# Side-chain swaps in a minibinder against a DUF1488 protein

The target is a DUF1488 domain-containing protein from the Rhizobium/Agrobacterium group.

Target sequence: MTVSFPNAARSYDETKQRIRFLGHDGMFEVKFFLNIEALGLDRPVRDLSEADYLKAFDAMRAKILKVAERLYKSRGGNAVNLESSDF

Starting binder: MEEARRRALFYLYAYAQGFAVLAESGRVSPEEFQEGKERLLRRILAEAEEVDDEELRAKARSFVERVKGMGLAEAIPAFIELYRWAYRRLQ

Here is the predicted structure of the unmutated complex.
């Protein structure tokens, strides 16, 4: 059970305040979601745009994917949520 | 852009690009490819059908119908076309 991330795409969900990204266990798709609080941005939400969140995700990507892999390995399933407490 | 439409376009893009990259890797047997393709086509339909957007639903249905009978070599360019189609609409 090993997840890979062949696609670097990510998408901001403003309604749920999280970022979507996708991994693969073999050819099996696994949905991942990162709560924006986990990005650790120290500015008021009113001062932050979608571009700011995505830039922060990209800067933190290696760590995010490492946590995502760890959580997938321990939890399984086809959807995994990453929260601040997981970092 | 409408949140539901944006979500569906993202997944169409991410599904198709990830699948094409894995299929091109040379590490996927024809059997693994066909099994994965059948599953992915159902997921593409499901994502599109959850959105009240006829352009998106029509594209997903047309793609599935065209691709379901393809082998690996034929399908790769089709998945590339799909993720480019979705990407242009995410702009």
């Amino acid at each position: 059970m090993t997840v890979s991330f062949p696609n670097a795409a990510r998408s901001y969900d403003e309604t749920k305040q999280r970022i979507r990204f996708l991994g693969h266990d073999g050819m099996f798709e696994v949905k991942f979601f990162l709560n924006i609080e986990a990005l650790g941005l120290d500015r008021p939400v009113r001062d932050l745009s979608e571009a700011d969140y995505l830039k922060a995700f990209d800067a933190m990507r290696a760590k995010i994917l490492k946590v995502a892999e760890r959580l997938y390995k321990s939890r399984g399933g086809n959807a995994v949520n990453l929260e601040s407490s997981d970092f | 852009m409408e949140e539901a439409r944006r979500r569906a376009l993202f997944y169409l893009y991410a599904y198709a690009q990830g699948f094409a990259v894995l299929a091109e890797s040379g590490r996927v047997s024809p059997e693994e490819f066909q099994e994965g393709k059948e599953r992915l086509l159902r997921r593409i339909l499901a994502e599109a059908e959850e959105v009240d957007d006829e352009e998106l639903r029509a594209k997903a249905r047309s793609f599935v119908e065209r691709v379901k009978g393809m082998g690996l070599a034929e399908a790769i360019p089709a998945f590339i076309e799909l993720y480019r189609w979705a990407y242009r609409r995410l702009q």

All structures and effects on binding here are a prediction model's estimates, presumably reasonable but not measured.

## The target-facing sides of helices 1 and 2

Swapping in F10L+Q17L is predicted to leave a much weaker binder. In the starting design, which remains the running best, binder F10 rests against target A9, R10, S11, R20 and F21, while binder Q17 hydrogen-bonds to target N7. Leucine offers neither a broad ring nor a polar tip. The variant cannot be placed reliably on the target, and either swap could be responsible.

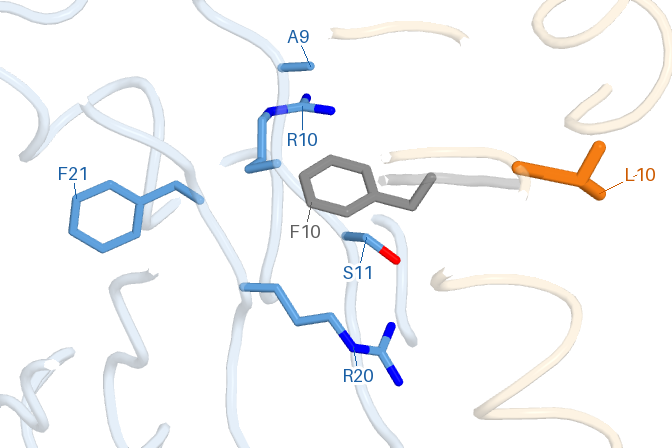
F10L laid onto the earlier design's pose by target A9, R10, S11, R20 and F21, with the old side chain gray, the new one orange and target residues blue. Here and below, any dashes link polar atoms that lie close in one sampled model; only those that persist from model to model count as bonds in the text.

R39K+L40I, applied to the running best, yields a looser binder in the model. On helix 2, both new side chains keep their packing, K39 against target F28 and I40 against target E29. The salt bridge from binder R39 to target E29 disappears even though lysine keeps the charge, but its loss cannot be separated from the effect of the branched isoleucine.

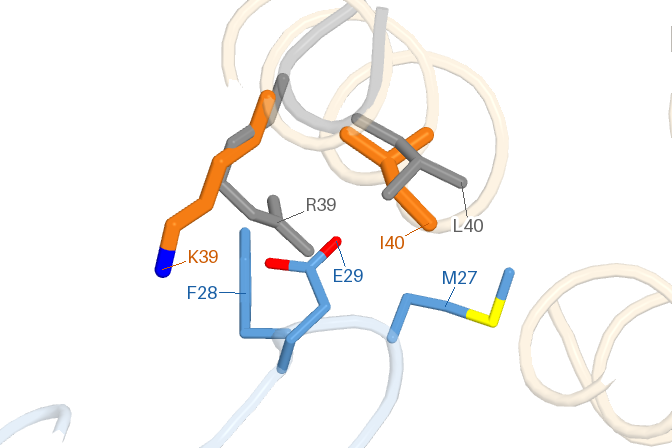
R39K+L40I with target M27, F28 and E29.

With Q17K+R39S, the binder is expected to hold the target about as firmly, and the swaps are not kept. Binder K17 still touches target N7 and binder S39 still touches target F28, but the hydrogen bond to N7 and the salt bridge to target E29 are gone. Elsewhere, the backbone of binder A14 bonds to target N7, binder Y11 and Y15 gain packing, and binder L22 leaves target M27. Both lost polar links therefore seem replaceable.

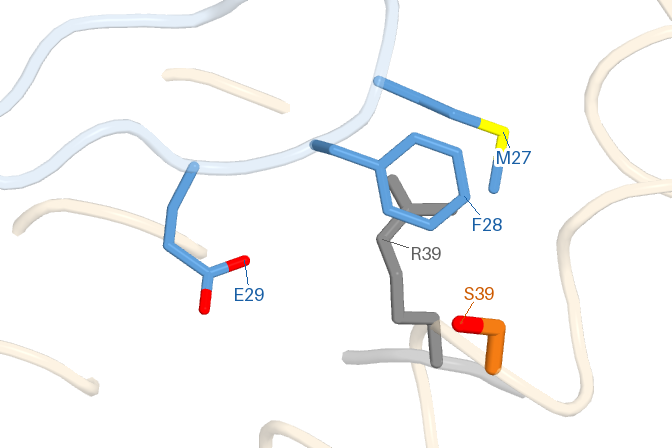
R39S with target M27, F28 and E29.

E3N+Y11F makes the binder stick much less tightly in the prediction. Near the start of helix 1, binder E3 forms a salt bridge with target R20 while lying close to the like-charged target D13; neutral N3 hydrogen-bonds to both instead. Binder F11 keeps the tyrosine's contacts with target R20 and K31 and adds target L22 and F33. These apparent gains do not explain the decline, though the pair does remove a charge and a hydroxyl.

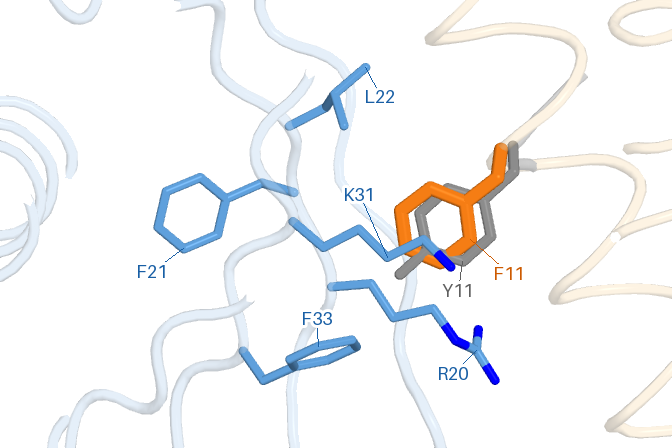
Y11F with target R20, F21, L22, K31 and F33.

Swapping in F10Q+R39Q is expected to weaken binding greatly, and the model finds no dependable arrangement of the complex. Glutamine replaces both the ring lying across target A9, R10, S11, R20 and F21 and the charge paired with target E29. Since binder position 39 tolerates serine in another pair, the ring is the likelier loss, although neither swap is isolated.

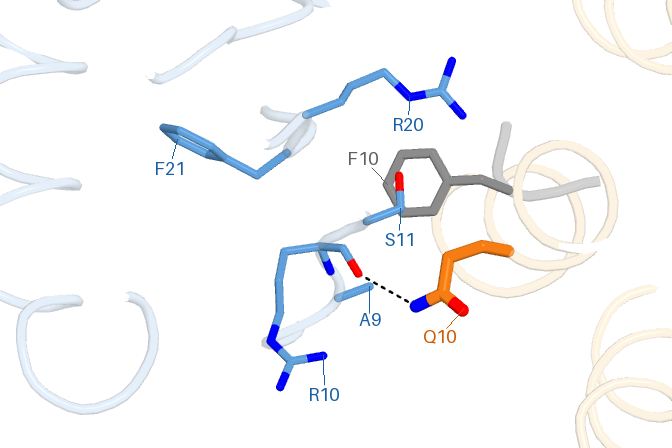
F10Q with target A9, R10, S11, R20 and F21.

F19M+R39L yields a far looser predicted binder. Binder M19 still meets target M27 and binder L39 still meets target F28, but the salt bridge to target E29 goes, as does the hydrogen bond from binder Q17 to target N7. Q17K+R39S loses both links at no net cost, so the flexible methionine or a nonpolar leucine near the target's glutamate may matter more.

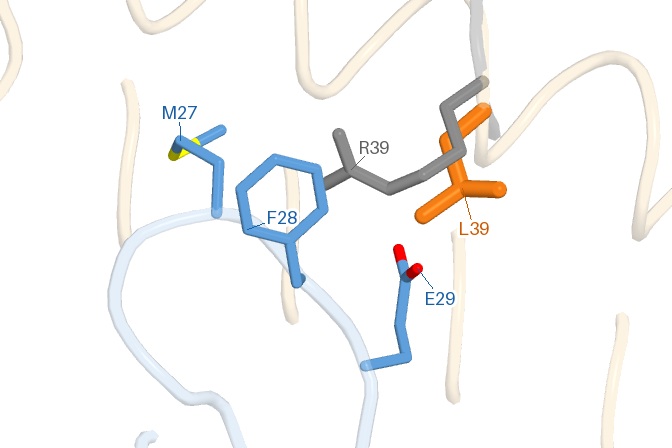
R39L with target M27, F28 and E29.

## Helix 1 at positions 11, 13 and 18

With Y13M, the modelled binder holds the target about as firmly, and the running best keeps its tyrosine. Binder Y13 leans on target N7 and A9, which methionine only grazes. This packing appears to contribute little.

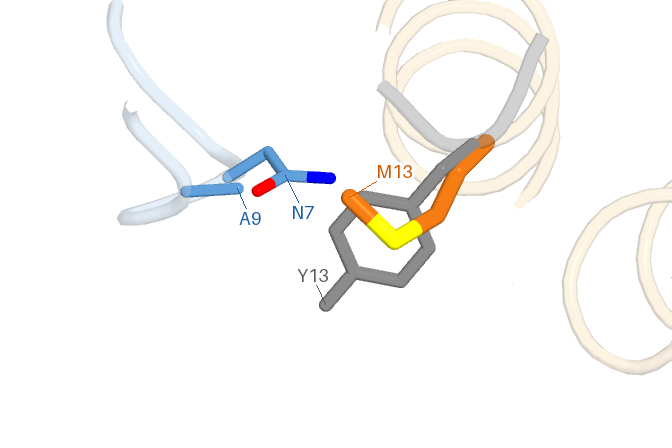
Y13M with target N7 and A9.

Put simply, G18Y is predicted to make the binder stick less tightly. Binder G18 lies just within reach of target P6 and H24; tyrosine presses on both and hydrogen-bonds to the backbone of target G26. Binder Y11 gains target L22, but binder Q17, V21 and L22 lose their packing with target N7, P6 and H24, respectively. The added bulk probably pushes this end of the helix away from the target.

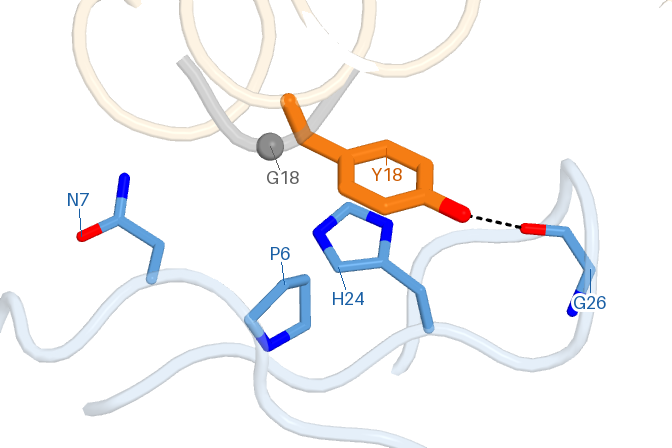
G18Y with target P6, N7, H24 and G26.

Swapping in Y11F alone leaves a weaker binder by prediction. The ring again adds target L22 and F33 to its contacts with target R20 and K31, and binder E3 now touches target D13. A wholly nonpolar ring may suit the two charged neighbors less well, although no hydrogen bond is seen for the original hydroxyl. The decline is smaller than with E3N+Y11F, suggesting that E3N carries a cost of its own.

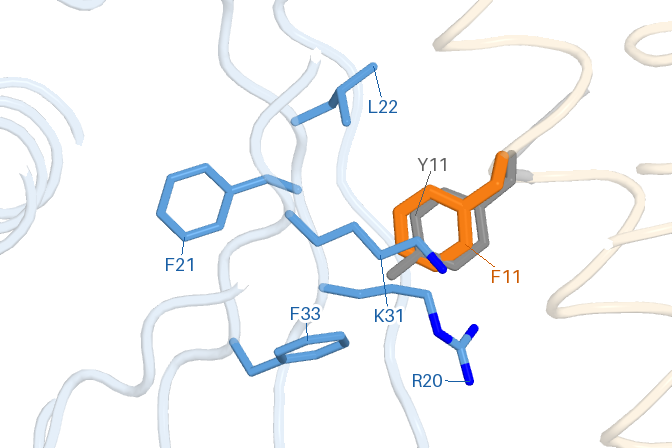
Y11F with target R20, F21, L22, K31 and F33.

G18Q+R43V yields a much looser binder in the model. Binder Q18 fills the glycine's space, touching target P6, N7 and L22, while the short V43 scarcely reaches target E29, the salt-bridge partner of binder R43. Crowding at position 18 would agree with G18Y, but the lost charge may also contribute.

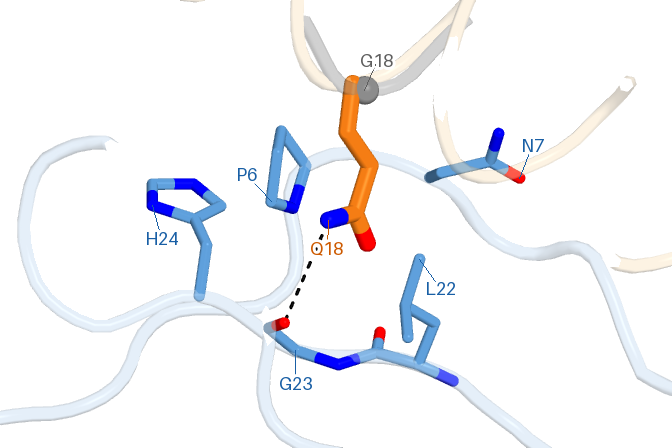
G18Q with target P6, N7, L22, G23 and H24.

With Y11W, the binder is predicted to hold the target more firmly, and this variant becomes the running best. Binder W11 keeps target R20 and K31 and extends across target F21, L22 and F33. Phenylalanine reaches most of these too, so reach alone is an unlikely explanation. The indole may fit better because its broad face can lie against arginine and lysine side chains while, like tyrosine, it retains a polar group.

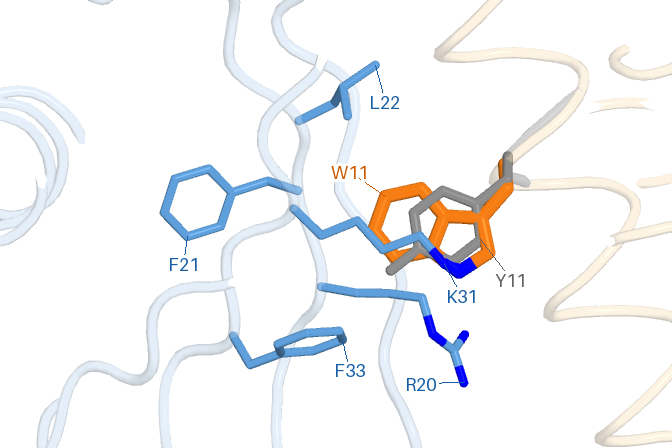
Y11W with target R20, F21, L22, K31 and F33.

## The two ends of helix 1

F10A+L22R is expected to make the binder stick far less tightly than the running best. Alanine strips away the binder ring that covers target A9, R10, S11, R20 and F21, and arginine puts a charge where binder L22 meets target H24 and M27. The variant has no trustworthy docked structure, so the two effects cannot be untangled.

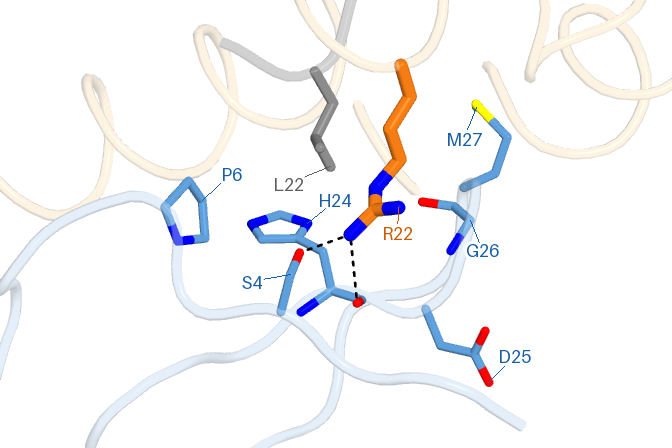
L22R with target S4, P6, H24, D25, G26 and M27.

Swapping in R6F+L22H leaves a much weaker predicted binder. Binder position 6 trades its salt bridge with target E50 for contact with target S11, and binder F10 slips off target F21. Binder H22 keeps target H24, gives up target M27 and hydrogen-bonds to the backbone of target G26, while binder E35 gains target F28. The new contacts apparently cannot offset the losses, which involve both ends of the helix.

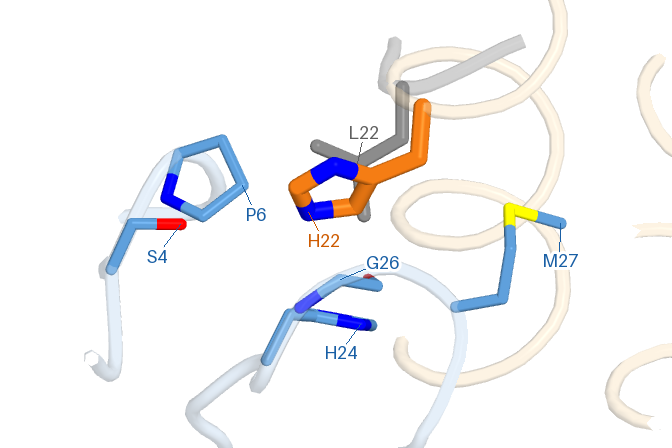
L22H with target S4, P6, H24, G26 and M27.

R7Q+L22K yields a far looser binder in the prediction. Binder Q7 lies against target R20 as the arginine does. Binder K22 stays on target H24 and bonds to the backbone of target G26, but leaves target M27, and binder L40 loses target E29. The pattern resembles that of L22H and suggests that position 22 prefers a nonpolar side chain, though it is never changed alone.

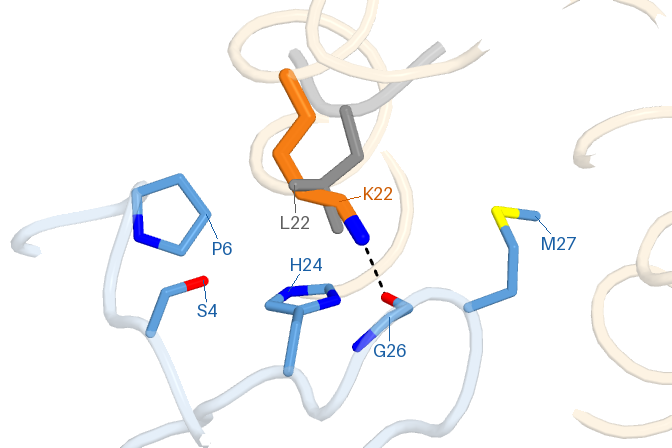
L22K with target S4, P6, H24, G26 and M27.

With R7M+F19Y, the modelled binder holds the target less firmly. Binder M7 retains target R20 and binder Y19 retains target M27, so the contacts leave the result unexplained. A hydroxyl beside the target's methionine is one possible cost.

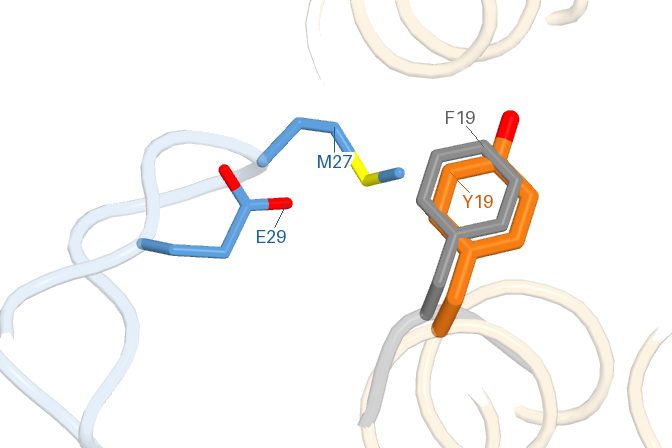
F19Y with target M27 and E29.

## Helix 1, the connecting loop and helix 2

A14S+V28I is predicted to make the binder stick more tightly, and both swaps enter the running best. These small enlargements preserve their partners: target L22 for binder S14, and target M27 for binder I28 in the loop. Binder Y15 gains target H24 and a hydrogen bond to the backbone of target M27. Against that, binder L22 loses target M27, binder L40 loses target E29, binder R43 loses its bond to the E29 backbone, and binder R7 nears the like-charged target R20. A subtle repacking may underlie the gain, which cannot be assigned to either swap.

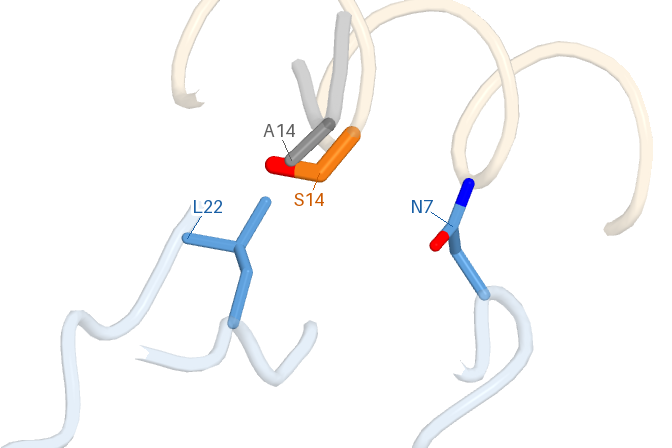
A14S with target N7 and L22.

Swapping in F10L+E47F is expected to leave a far weaker binder, with no reliable position on the target. Leucine again replaces the binder's ring by target R20 and F21, and phenylalanine removes the charge with which binder E47 pairs with target K31. The shared F10L is a plausible cause of both this result and that of F10L+Q17L.

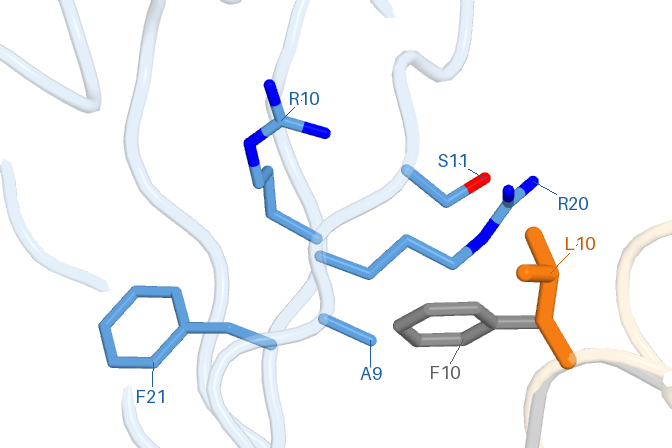
F10L laid onto the earlier design's pose by target A9, R10, S11, R20 and F21.

Q17Y+E47D yields a tighter predicted binder and becomes the running best. Binder Y17 lies against target N7 without the glutamine's hydrogen bond, and the shorter D47 keeps the salt bridge to target K31. Binder R39 and R43 now hydrogen-bond to the backbone of target M27 and E29, respectively, and binder L40 regains E29, while binder Y15 gives up its newly acquired contacts. Helix 2 may be better seated, though neither swap is tested alone.

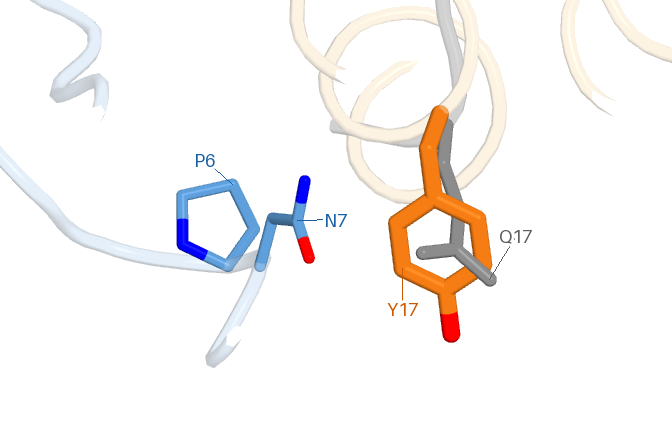
Q17Y with target P6 and N7.

With F10M+F33A, the binder is predicted to hold the target much less firmly, and its placement becomes uncertain. Flexible methionine replaces the flat ring of binder F10, and alanine removes the ring with which binder F33, on helix 2, touches target M27. Either loss could matter, but every variant lacking F10 shares this outcome.

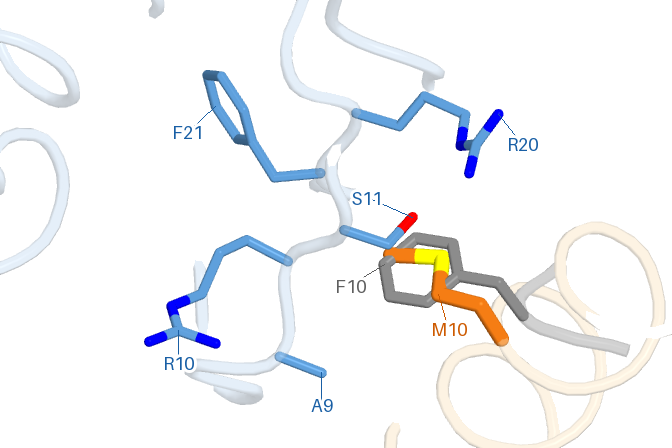
F10M with target A9, R10, S11, R20 and F21.

## What the target wants from a binder

The best design overall carries Y11W+A14S+Q17Y+V28I+E47D. Its interface is modelled with confidence, and it is predicted to bind far better than the starting design.

Final binder: MEEARRRALFWLYSYAYGFAVLAESGRISPEEFQEGKERLLRRILADAEEVDDEELRAKARSFVERVKGMGLAEAIPAFIELYRWAYRRLQ

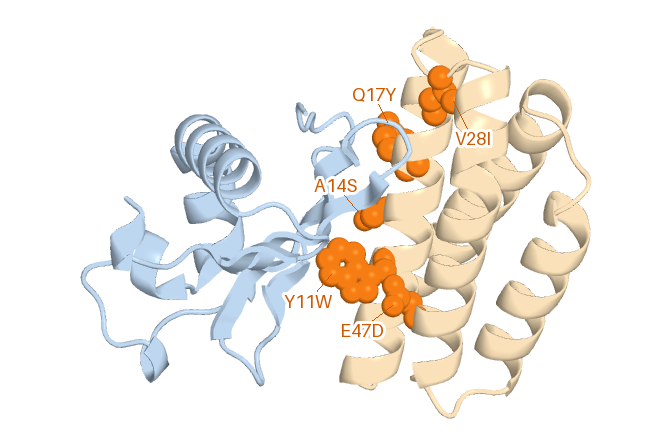
The final complex, with the target pale blue, the binder pale orange and the side chains that differ from the start as orange spheres.

The predictions favor two aromatic side chains on binder helix 1, lying on the target strands around R20 and F21. At position 10 that means phenylalanine, since leucine, glutamine, alanine and methionine all coincide with an uncertain complex, though always alongside another swap. At position 11, tryptophan does better than tyrosine, and tyrosine better than phenylalanine.

Further along, the model favors a small residue at binder position 14, glycine at 18 and leucine at 22 against target P6 and H24. Nonpolar binder F19, I28, F33 and L40 gather around target M27. Tyrosine at 17 suits target N7 when paired with E47D, while position 13 accepts methionine.

Around this core, the predictions support keeping binder E3 by target R20, binder R6 by target E50 and an acidic residue at 47 by target K31. Binder R39 and R43 end up bonding to the target backbone, and their original salt bridges to target E29 appear dispensable. The changes to avoid are loss of the ring at 10, bulk at 18 and polar side chains at 22, even when these add a hydrogen bond.